The target was small ribosomal subunit protein bS6c from Pyropia yezoensis: MLTAENIQLNCYETVYILKSDLNEDKTLSIINDYKSMLTNGGAKNIVLQHRGRRHLSYTINDYHDGIYVQVNYEGNGQLVKSFEKSLRFDDNIIRYLTNKQKRNIKKDS

The starting binder was a nanobody (VHH): QLQLVESGGGLVQAGGSMRLSCAASRNIAYMLVGWHRQAPGKQRELVAKILVTTTDYADSVKGRFTISRDNTKNTVYLQMNSLKVEDTAVYYCAALDWGTSEDYWGQGTQVTVSS

Predicted structure:
């Protein structure tokens, strides 16, 4: 059993969609800020992919396209909860979705 | 437990300037921090927020208000310029703590803009 600190990590993938009318500098600033927040919150093995501007299958808040960002990372459930709460309160974010994978953890015996 | 204390409010003439401070009891460098206000008879509204470096403002204050942070003092500021009577409200500081996923709120500071 590990210490009171939760070191059991799961693999997550969060896709978040930014408003398409953000300028490039602001888009990059937001992306970097969330990466910094993930790192500071204990995320490991962060892989970020700027998926570019894509057409939405339906209009969200009068937006027909969005800027897709995919982030793969390892973290605990609290980290994911905090990340998603930040995304929810950020009006630059149209939508987000986190895919939780089955745990692939190495246990210390 | 995070404590937030607002200060800097008071009475100011329209067209004037004022700076609000939100002092935190511990490091808030990687927290989403925002200033909200509640005018008499109105709902509380977000005025400005800062992620880590990225800032956003309500349309009604763009170009007049600036949010910033000083992480060495665990303090977030709201610089308010070209104040209008419509800016009269109680201003609240709020932070989202990633450790607990809880919102923390200050007690508020009154800003009164006289014509």
């Amino acid at each position: 059993m590990l210490t009171a600190e939760n070191i059991q990590l799961n693999c997550y993938e969060t896709v978040y969609i930014l408003k398409s009318d953000l300028n490039e500098d602001k888009t990059l600033s937001i992306i970097n800020d969330y990466k910094s927040m993930l790192t500071n919150g204990g995320a490991k093995n962060i892989v970020l992919q700027h998926r570019g501007r894509r057409h939405l299958s339906y209009t969200i808040n009068d937006y027909h396209d969005g800027i897709y960002v995919q982030v793969n990372y390892e973290g605990n459930g609290q980290l994911v909860k905090s990340f998603e709460k930040s995304l929810r309160f950020d009006d630059n974010i149209i939508r987000y979705l986190t895919n939780k994978q089955k745990r692939n953890i190495k246990k210390d015996s | 437990q995070l404590q937030l204390v607002e200060s800097g409010g008071g009475l100011v003439q329209a067209g004037g300037s004022m700076r609000l401070s939100c002092a935190a009891s511990r490091n808030i460098a990687y927290m989403l921090v925002g200033w909200h206000r509640q005018a008499p008879g109105k709902q509380r509204e977000l005025v400005a927020k800062i992620l880590v470096t990225t800032t956003d403002y309500a349309d009604s204050v763009k170009g007049r208000f600036t949010i910033s942070r000083d992480n060495t003092k665990n303090t977030v500021y709201l610089q308010m310029n070209s104040l209008k009577v419509e800016d009269t409200a109680v201003y609240y500081c709020a932070a989202l703590d990633w450790g607990t996923s809880e919102d923390y709120w200050g007690q508020g500071t009154q800003v009164t803009v006289s014509s």

The site lay mainly on two helical stretches of the target, Lys26 to Asn40 and Gln78 to Phe89, with Asp90 and Asn92 in an adjoining loop. The binder's CDR1 and CDR2 loops mostly faced the first stretch, and CDR3 the second. Numbering is sequential along each chain and follows no antibody scheme.

Structures and outcomes alike were computed rather than measured, with each effect resting on how a structure prediction model scored the interface. Each variant was made from, and compared with, the best design so far, called the parent sequence.

## D56K

Binder Asp56 in CDR2 formed a salt bridge with target Lys26 and a hydrogen bond to Asn92, while sitting near the like-charged Asp90. Reversing its charge with D56K was computed to be strongly unfavorable. The binder could no longer be placed reliably. Repulsion from Lys26 probably outweighed any attraction to Asp90.

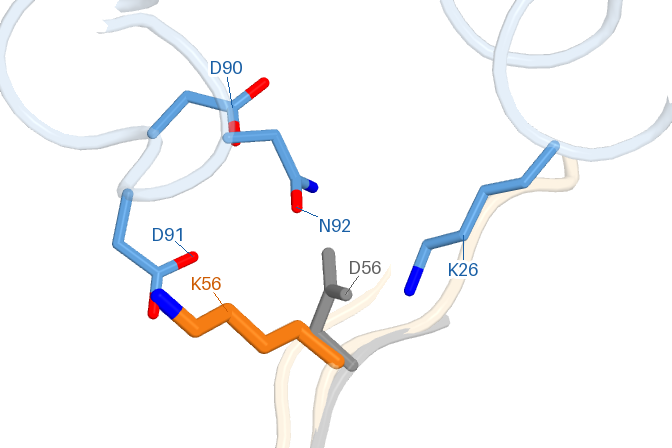
D56K laid onto the parent's pose, with the old side chain gray, the new one orange, and target Lys26, Asp90, Asp91 and Asn92 blue. The close-ups each come from a single predicted structure, whose polar contacts are dashed; a bond that most other predictions lack is treated as absent in the text.

## T53Y

T53Y replaced a CDR2 threonine that hydrogen-bonded to target Ser29 and Asp33. The variant came out far behind in the prediction, with no dependable binding arrangement. Tyrosine carries its hydroxyl much farther from the backbone, so it likely could not reproduce those close bonds.

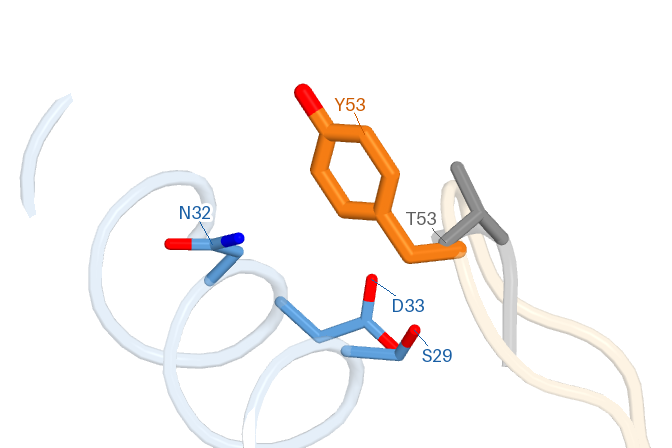
T53Y beside target Ser29, Asn32 and Asp33.

## L96F

In CDR3, L96F put an aromatic ring where leucine had rested against target Lys85. Predicted affinity was much higher, and this became the parent sequence. Phe96 touched Ser82 as well as Lys85. Elsewhere, binder Lys49 gained a hydrogen bond to the backbone of target Phe89, and the backbone of binder Thr100 bonded to target Gln78, while binder Thr54 lost touch with target Ile30. The broad ring may have seated CDR3 better against the helix.

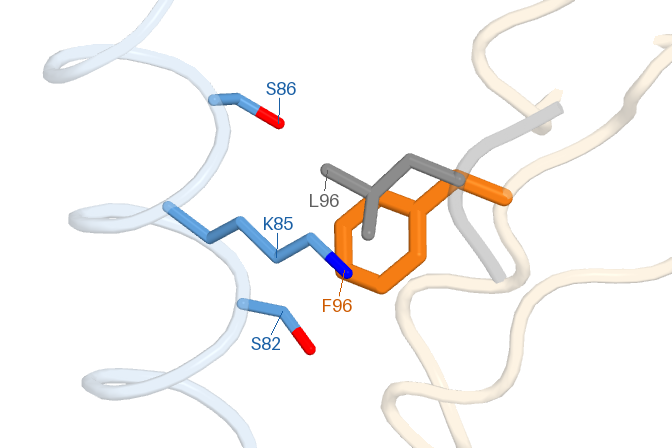
L96F with target Ser82, Lys85 and Ser86.

## T100Y

Binder Thr100, whose backbone now bonded to target Gln78, was enlarged by T100Y. The substitution was predicted to be highly deleterious, and the binder's placement became uncertain. A backbone contact alone did not explain this, though the bulky ring may have disturbed the shape of CDR3.

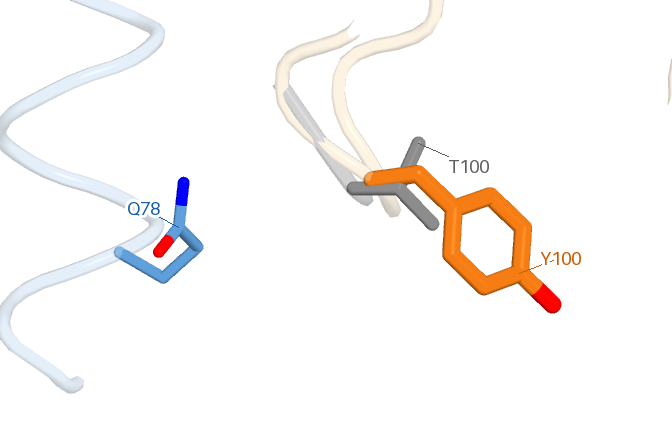
T100Y near target Gln78.

## L51Q and W98N

L51Q and W98N made two hydrophobic binder residues polar. Leu51 in CDR2 lay against target Asp33, Tyr34 and Met37. Trp98 in CDR3 sat between the helices among target Tyr34, Met37, Leu38, Leu79, Ser82, Phe83 and Ser86, hydrogen-bonding to Ser86 and, through its backbone, to Ser82. The pair was far inferior by the score and gave no trustworthy complex. Small amides probably suited these greasy surfaces poorly, but their effects could not be separated.

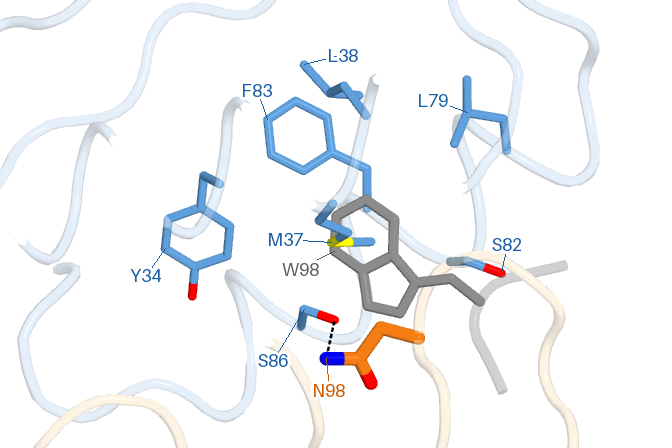
W98N among target Tyr34, Met37, Leu38, Leu79 and Phe83.

## F96L and W98F

F96L restored leucine where the binder's ring met target Ser82 and Lys85, and W98F shrank the residue between the helices. Predicted affinity was much lower. No convincing pose emerged, perhaps because both substitutions took packing surface away from CDR3.

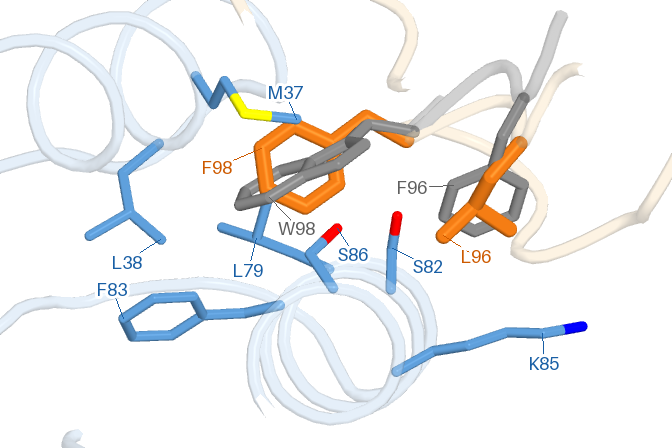
W98F and F96L with target Met37, Leu38, Ser82, Phe83 and Lys85.

## E102L

E102L removed a CDR3 charge that had no consistent contact with the target. It was predicted to be neutral and was not kept. Leucine made no lasting contact either, suggesting that this position lay outside the interface.

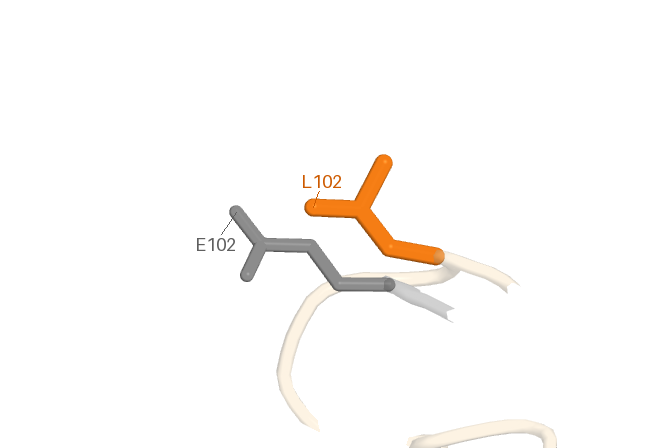
E102L, with no target residue close enough to draw.

## Y30L and S101H

Y30L changed a CDR1 tyrosine lying against target Met37 and Asn40. S101H changed a CDR3 serine that hydrogen-bonded to target Gln78 and Ser82 and touched Lys81. The variant came out about level in the prediction, so the parent sequence stayed. Leu30 retained only Asn40, while His101 kept the Ser82 bond and lay against Gln78, Lys81 and Lys85. Gains and losses may have balanced.

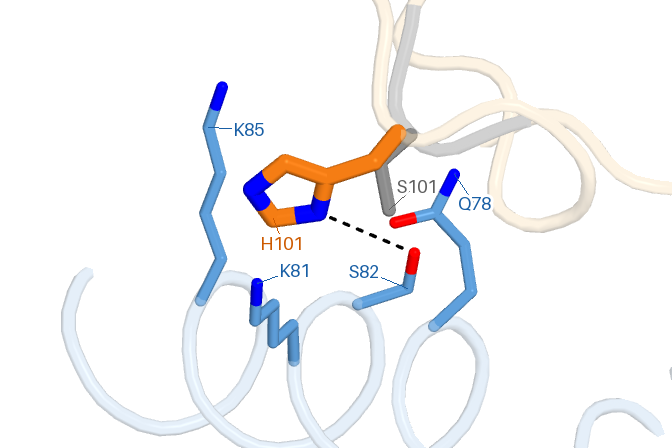
S101H beside target Gln78, Lys81, Ser82 and Lys85.

## L32F and D97A

L32F enlarged a CDR1 residue that grazed target Met37 and Ser86, and D97A trimmed a CDR3 residue just within reach of target Ser82. Together they were computed to be unfavorable. Phe32 reached target Ser86, Phe89 and Asp90, while Ala97 made no regular contact. Binder Phe96 traded Ser82 for Ser86 and Phe89, and binder Lys49 and Thr54 lost their hydrogen bonds to the target backbone. The added packing may have displaced better interactions.

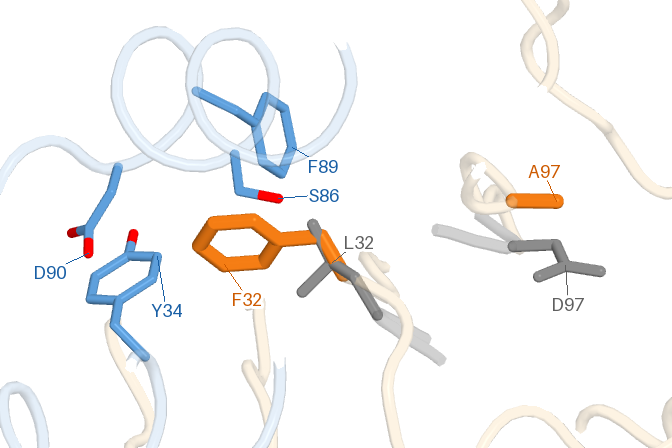
L32F and D97A with target Tyr34, Ser86, Phe89 and Asp90.

## D56Y and D97H

D56Y replaced the binder's partner for target Lys26 and Asn92, while D97H changed the aspartate that skimmed target Ser82. This variant was inferior by the score. Tyr56 touched and hydrogen-bonded to target Asp90, and His97 brushed target Asn40. However, the salt bridge was gone, as were binder Thr54's contact with Lys26 and the bonds from binder Lys49 and Thr54 to the target backbone. Engaging Asp90 apparently did not compensate.

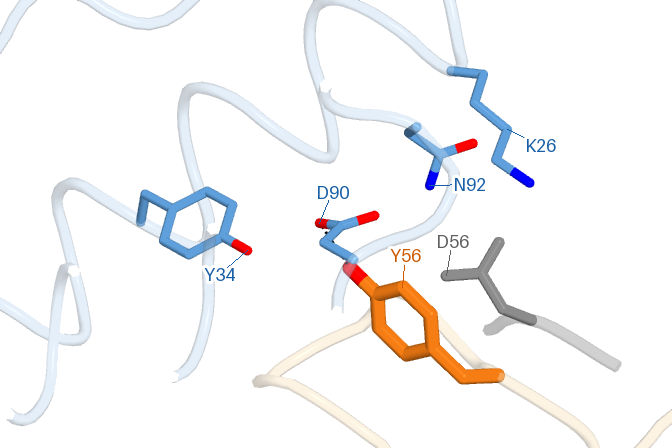
D56Y near target Lys26, Tyr34, Asp90 and Asn92.

## W98F

Here W98F alone changed the tryptophan between the target's helices, leaving binder Phe96 in place. It was predicted to be strongly deleterious, and the complex could not be modelled with confidence. In this parent sequence, the larger ring or its hydrogen bond to target Ser86 seemed to matter.

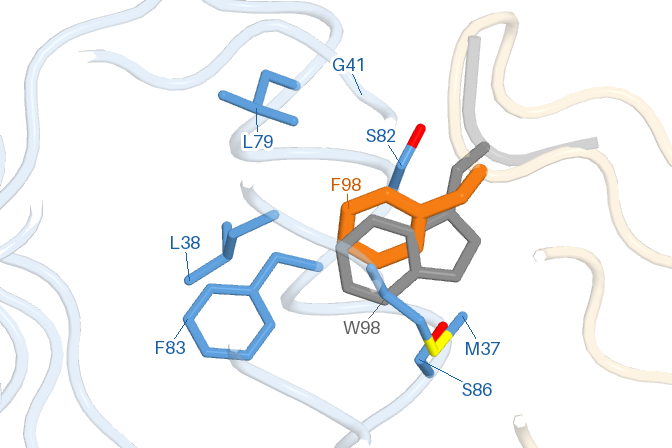
W98F among target Met37, Leu38, Leu79, Phe83 and Ser86.

## F96I and W98R

F96I removed the binder's ring beside target Ser82 and Lys85, and W98R replaced the tryptophan in the neighboring pocket. The pair finished far behind in the prediction, without a reliable pose. Burying a charge among hydrophobic side chains was a likely cost, although the branched isoleucine could also have contributed.

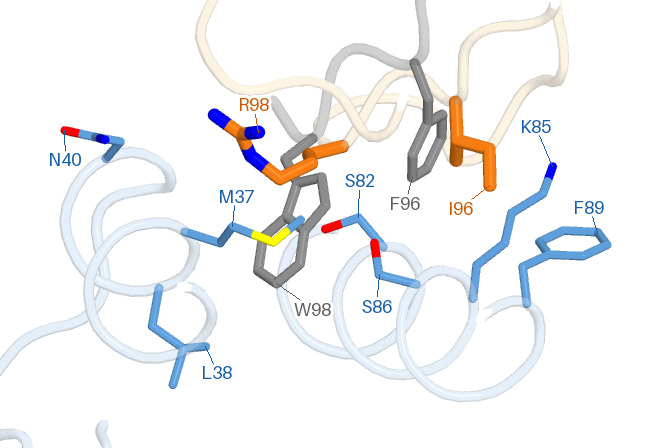
W98R and F96I with target Met37, Leu38, Ser82, Lys85 and Ser86.

## L51H and F96L

L51H altered the binder leucine against target Asp33, Tyr34 and Met37, while F96L altered the ring against Ser82 and Lys85. The combination was computed to be very unfavorable, leaving the binding geometry unresolved. Undoing L96F could have accounted for that, so histidine's own effect remained unclear.

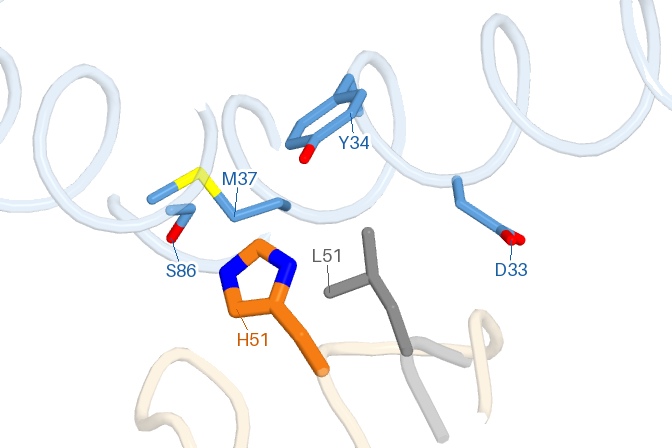
L51H beside target Asp33, Tyr34, Met37 and Ser86.

## L32P and G99A

L32P and G99A changed binder residues with only glancing contacts, Leu32 with target Met37 and Ser86, and Gly99 with target Gln78. The variant came out ahead in the prediction and became the parent sequence, retaining Phe96. Pro32 settled against Met37, while Ala99 still only grazed Gln78. In CDR2, the Val52 backbone bonded to target Asp33 again and Thr54 regained target Ile30, though binder Thr100 lost its bond to Gln78. Both substitutions restrict backbone motion, so either may have steadied the loops.

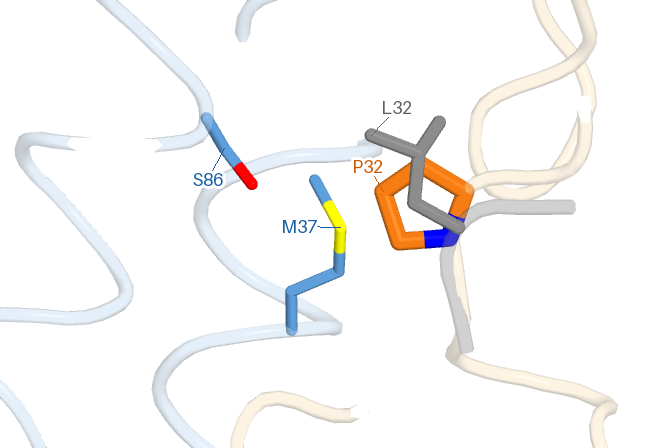
L32P with target Met37 and Ser86.

## F96K

F96K placed a positive charge where the binder's ring lay against target Ser82 and Lys85. Predicted affinity was far lower. Lys96 found no stable partner, the binder shifted, and its Ser101 lost contact with target Gln78 and Lys81. Lost packing and repulsion from the target's lysines were plausible causes.

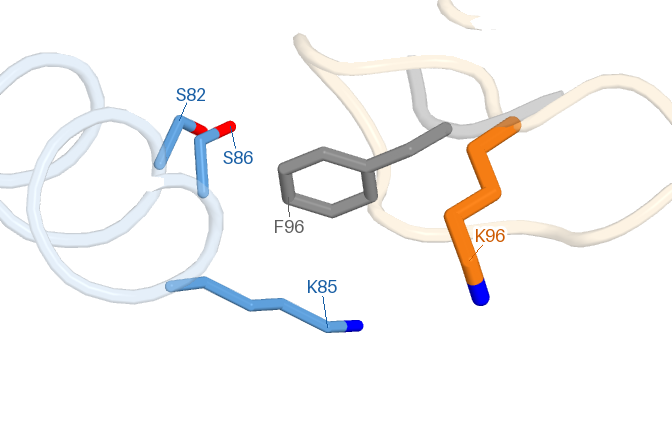
F96K near target Ser82, Lys85 and Ser86.

## P32I

P32I replaced the CDR1 proline resting on target Met37. It was predicted to be deleterious. Ile32 touched both Met37 and Ser86, so lost contacts offered no explanation. Proline's compact shape or constrained backbone may have mattered more than reach.

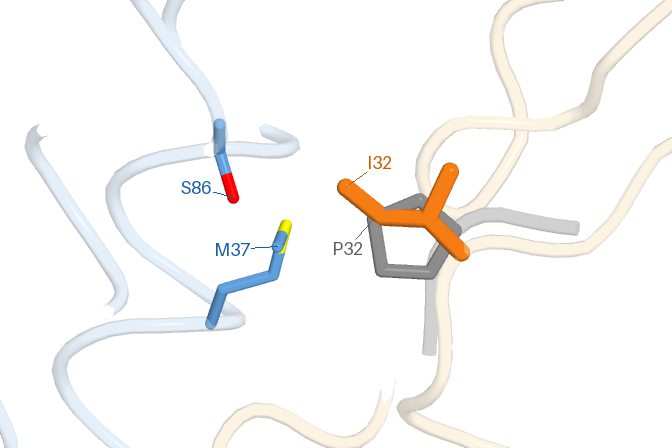
P32I beside target Met37 and Ser86.

## F96M and S101D

F96M exchanged the binder's ring on target Ser82 and Lys85 for a flexible chain. S101D put an acid in place of the serine that met target Gln78, Lys81 and Ser82. By the score, the variant was inferior. Met96 kept the same partners, and Asp101 formed a salt bridge with Lys81, retaining the Ser82 bond but losing Gln78. An exposed ion pair may have been too little to offset that loss or the missing ring.

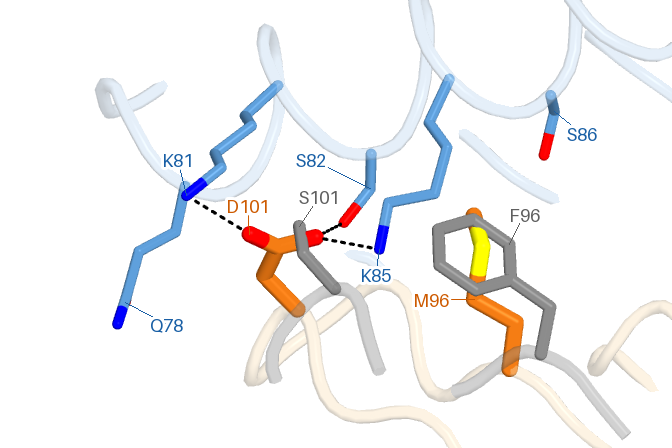
S101D and F96M with target Gln78, Lys81, Ser82 and Lys85.

## F96L and W98F with Pro32 and Ala99

F96L and W98F again reduced the binder residues on target Lys85 and between the helices, now in the parent sequence carrying Pro32 and Ala99. This time the pair was predicted to be neutral, and it was not carried forward.

Leu96 kept Ser82 and Lys85. Phe98 stayed in the pocket but lost target Tyr34, Leu79 and the hydrogen bond to Ser86. Binder Ser101 lost its side-chain hydrogen bonds, while its backbone and that of Asp97 bonded to target Ser82, and binder Ala99 reached target Gly41. Pro32, Ala99 or both apparently let CDR3 accommodate smaller hydrophobic residues.

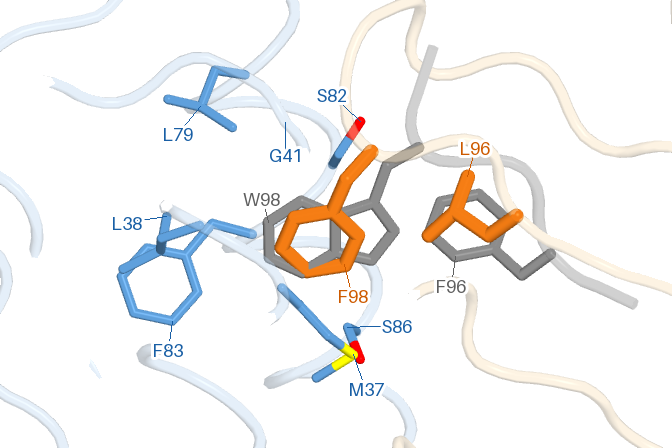
W98F and F96L among target Met37, Leu38, Gly41, Ser82 and Phe83.

## Y30L and W98S

Y30L changed the binder tyrosine now lying against target Ser36 and Asn40, and W98S removed the ring between the helices. The variant was computed to be strongly unfavorable. Leu30 kept Asn40, Ser98 retained only its backbone bond to target Ser82, and binder Ser101 lost target Lys81. The emptied pocket was the likelier cause, since Y30L had appeared in a neutral pair, though neither substitution was tested alone.

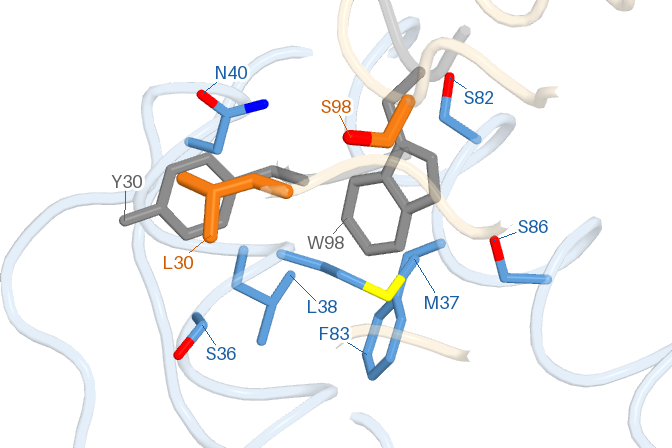
W98S and Y30L with target Ser36, Met37, Leu38, Asn40, Ser82 and Phe83.

## The best design and what the predictions favored

The best design carried L32P, L96F and G99A, was far superior to the start by the score, and had a confidently predicted interface: QLQLVESGGGLVQAGGSMRLSCAASRNIAYMPVGWHRQAPGKQRELVAKILVTTTDYADSVKGRFTISRDNTKNTVYLQMNSLKVEDTAVYYCAAFDWATSEDYWGQGTQVTVSS

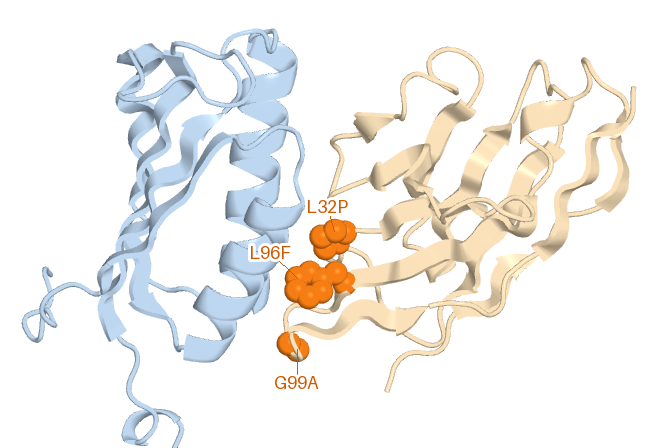
The whole final complex, with the target pale blue, the binder pale orange and the side chains that differ from the start as orange spheres.

The predictions favored a large aromatic residue at binder position 98, filling the pocket around target Met37, Leu38 and Phe83, and a phenylalanine at 96 against target Ser82 and Lys85. Tryptophan was the dependable choice at 98. Phe98 with Leu96 was tolerated only alongside Pro32 and Ala99, and proline was preferred to isoleucine at 32.

In CDR2, the favored designs kept a small hydrogen-bonding residue at 53 for target Ser29 and Asp33, and an acid at 56 for target Lys26. Binder Leu51 on target Met37, Thr54 on Asp33 and Asp103 on Lys85 also belonged to the modelled interface, though none was tested alone. Binder positions 30, 101 and 102 appeared more forgiving.

The predictions argued against lysine at binder positions 56 and 96, where it faced the target's own lysines, and against tyrosine at 53 or 100. They also disfavored every variant that put a small polar or charged residue at 98.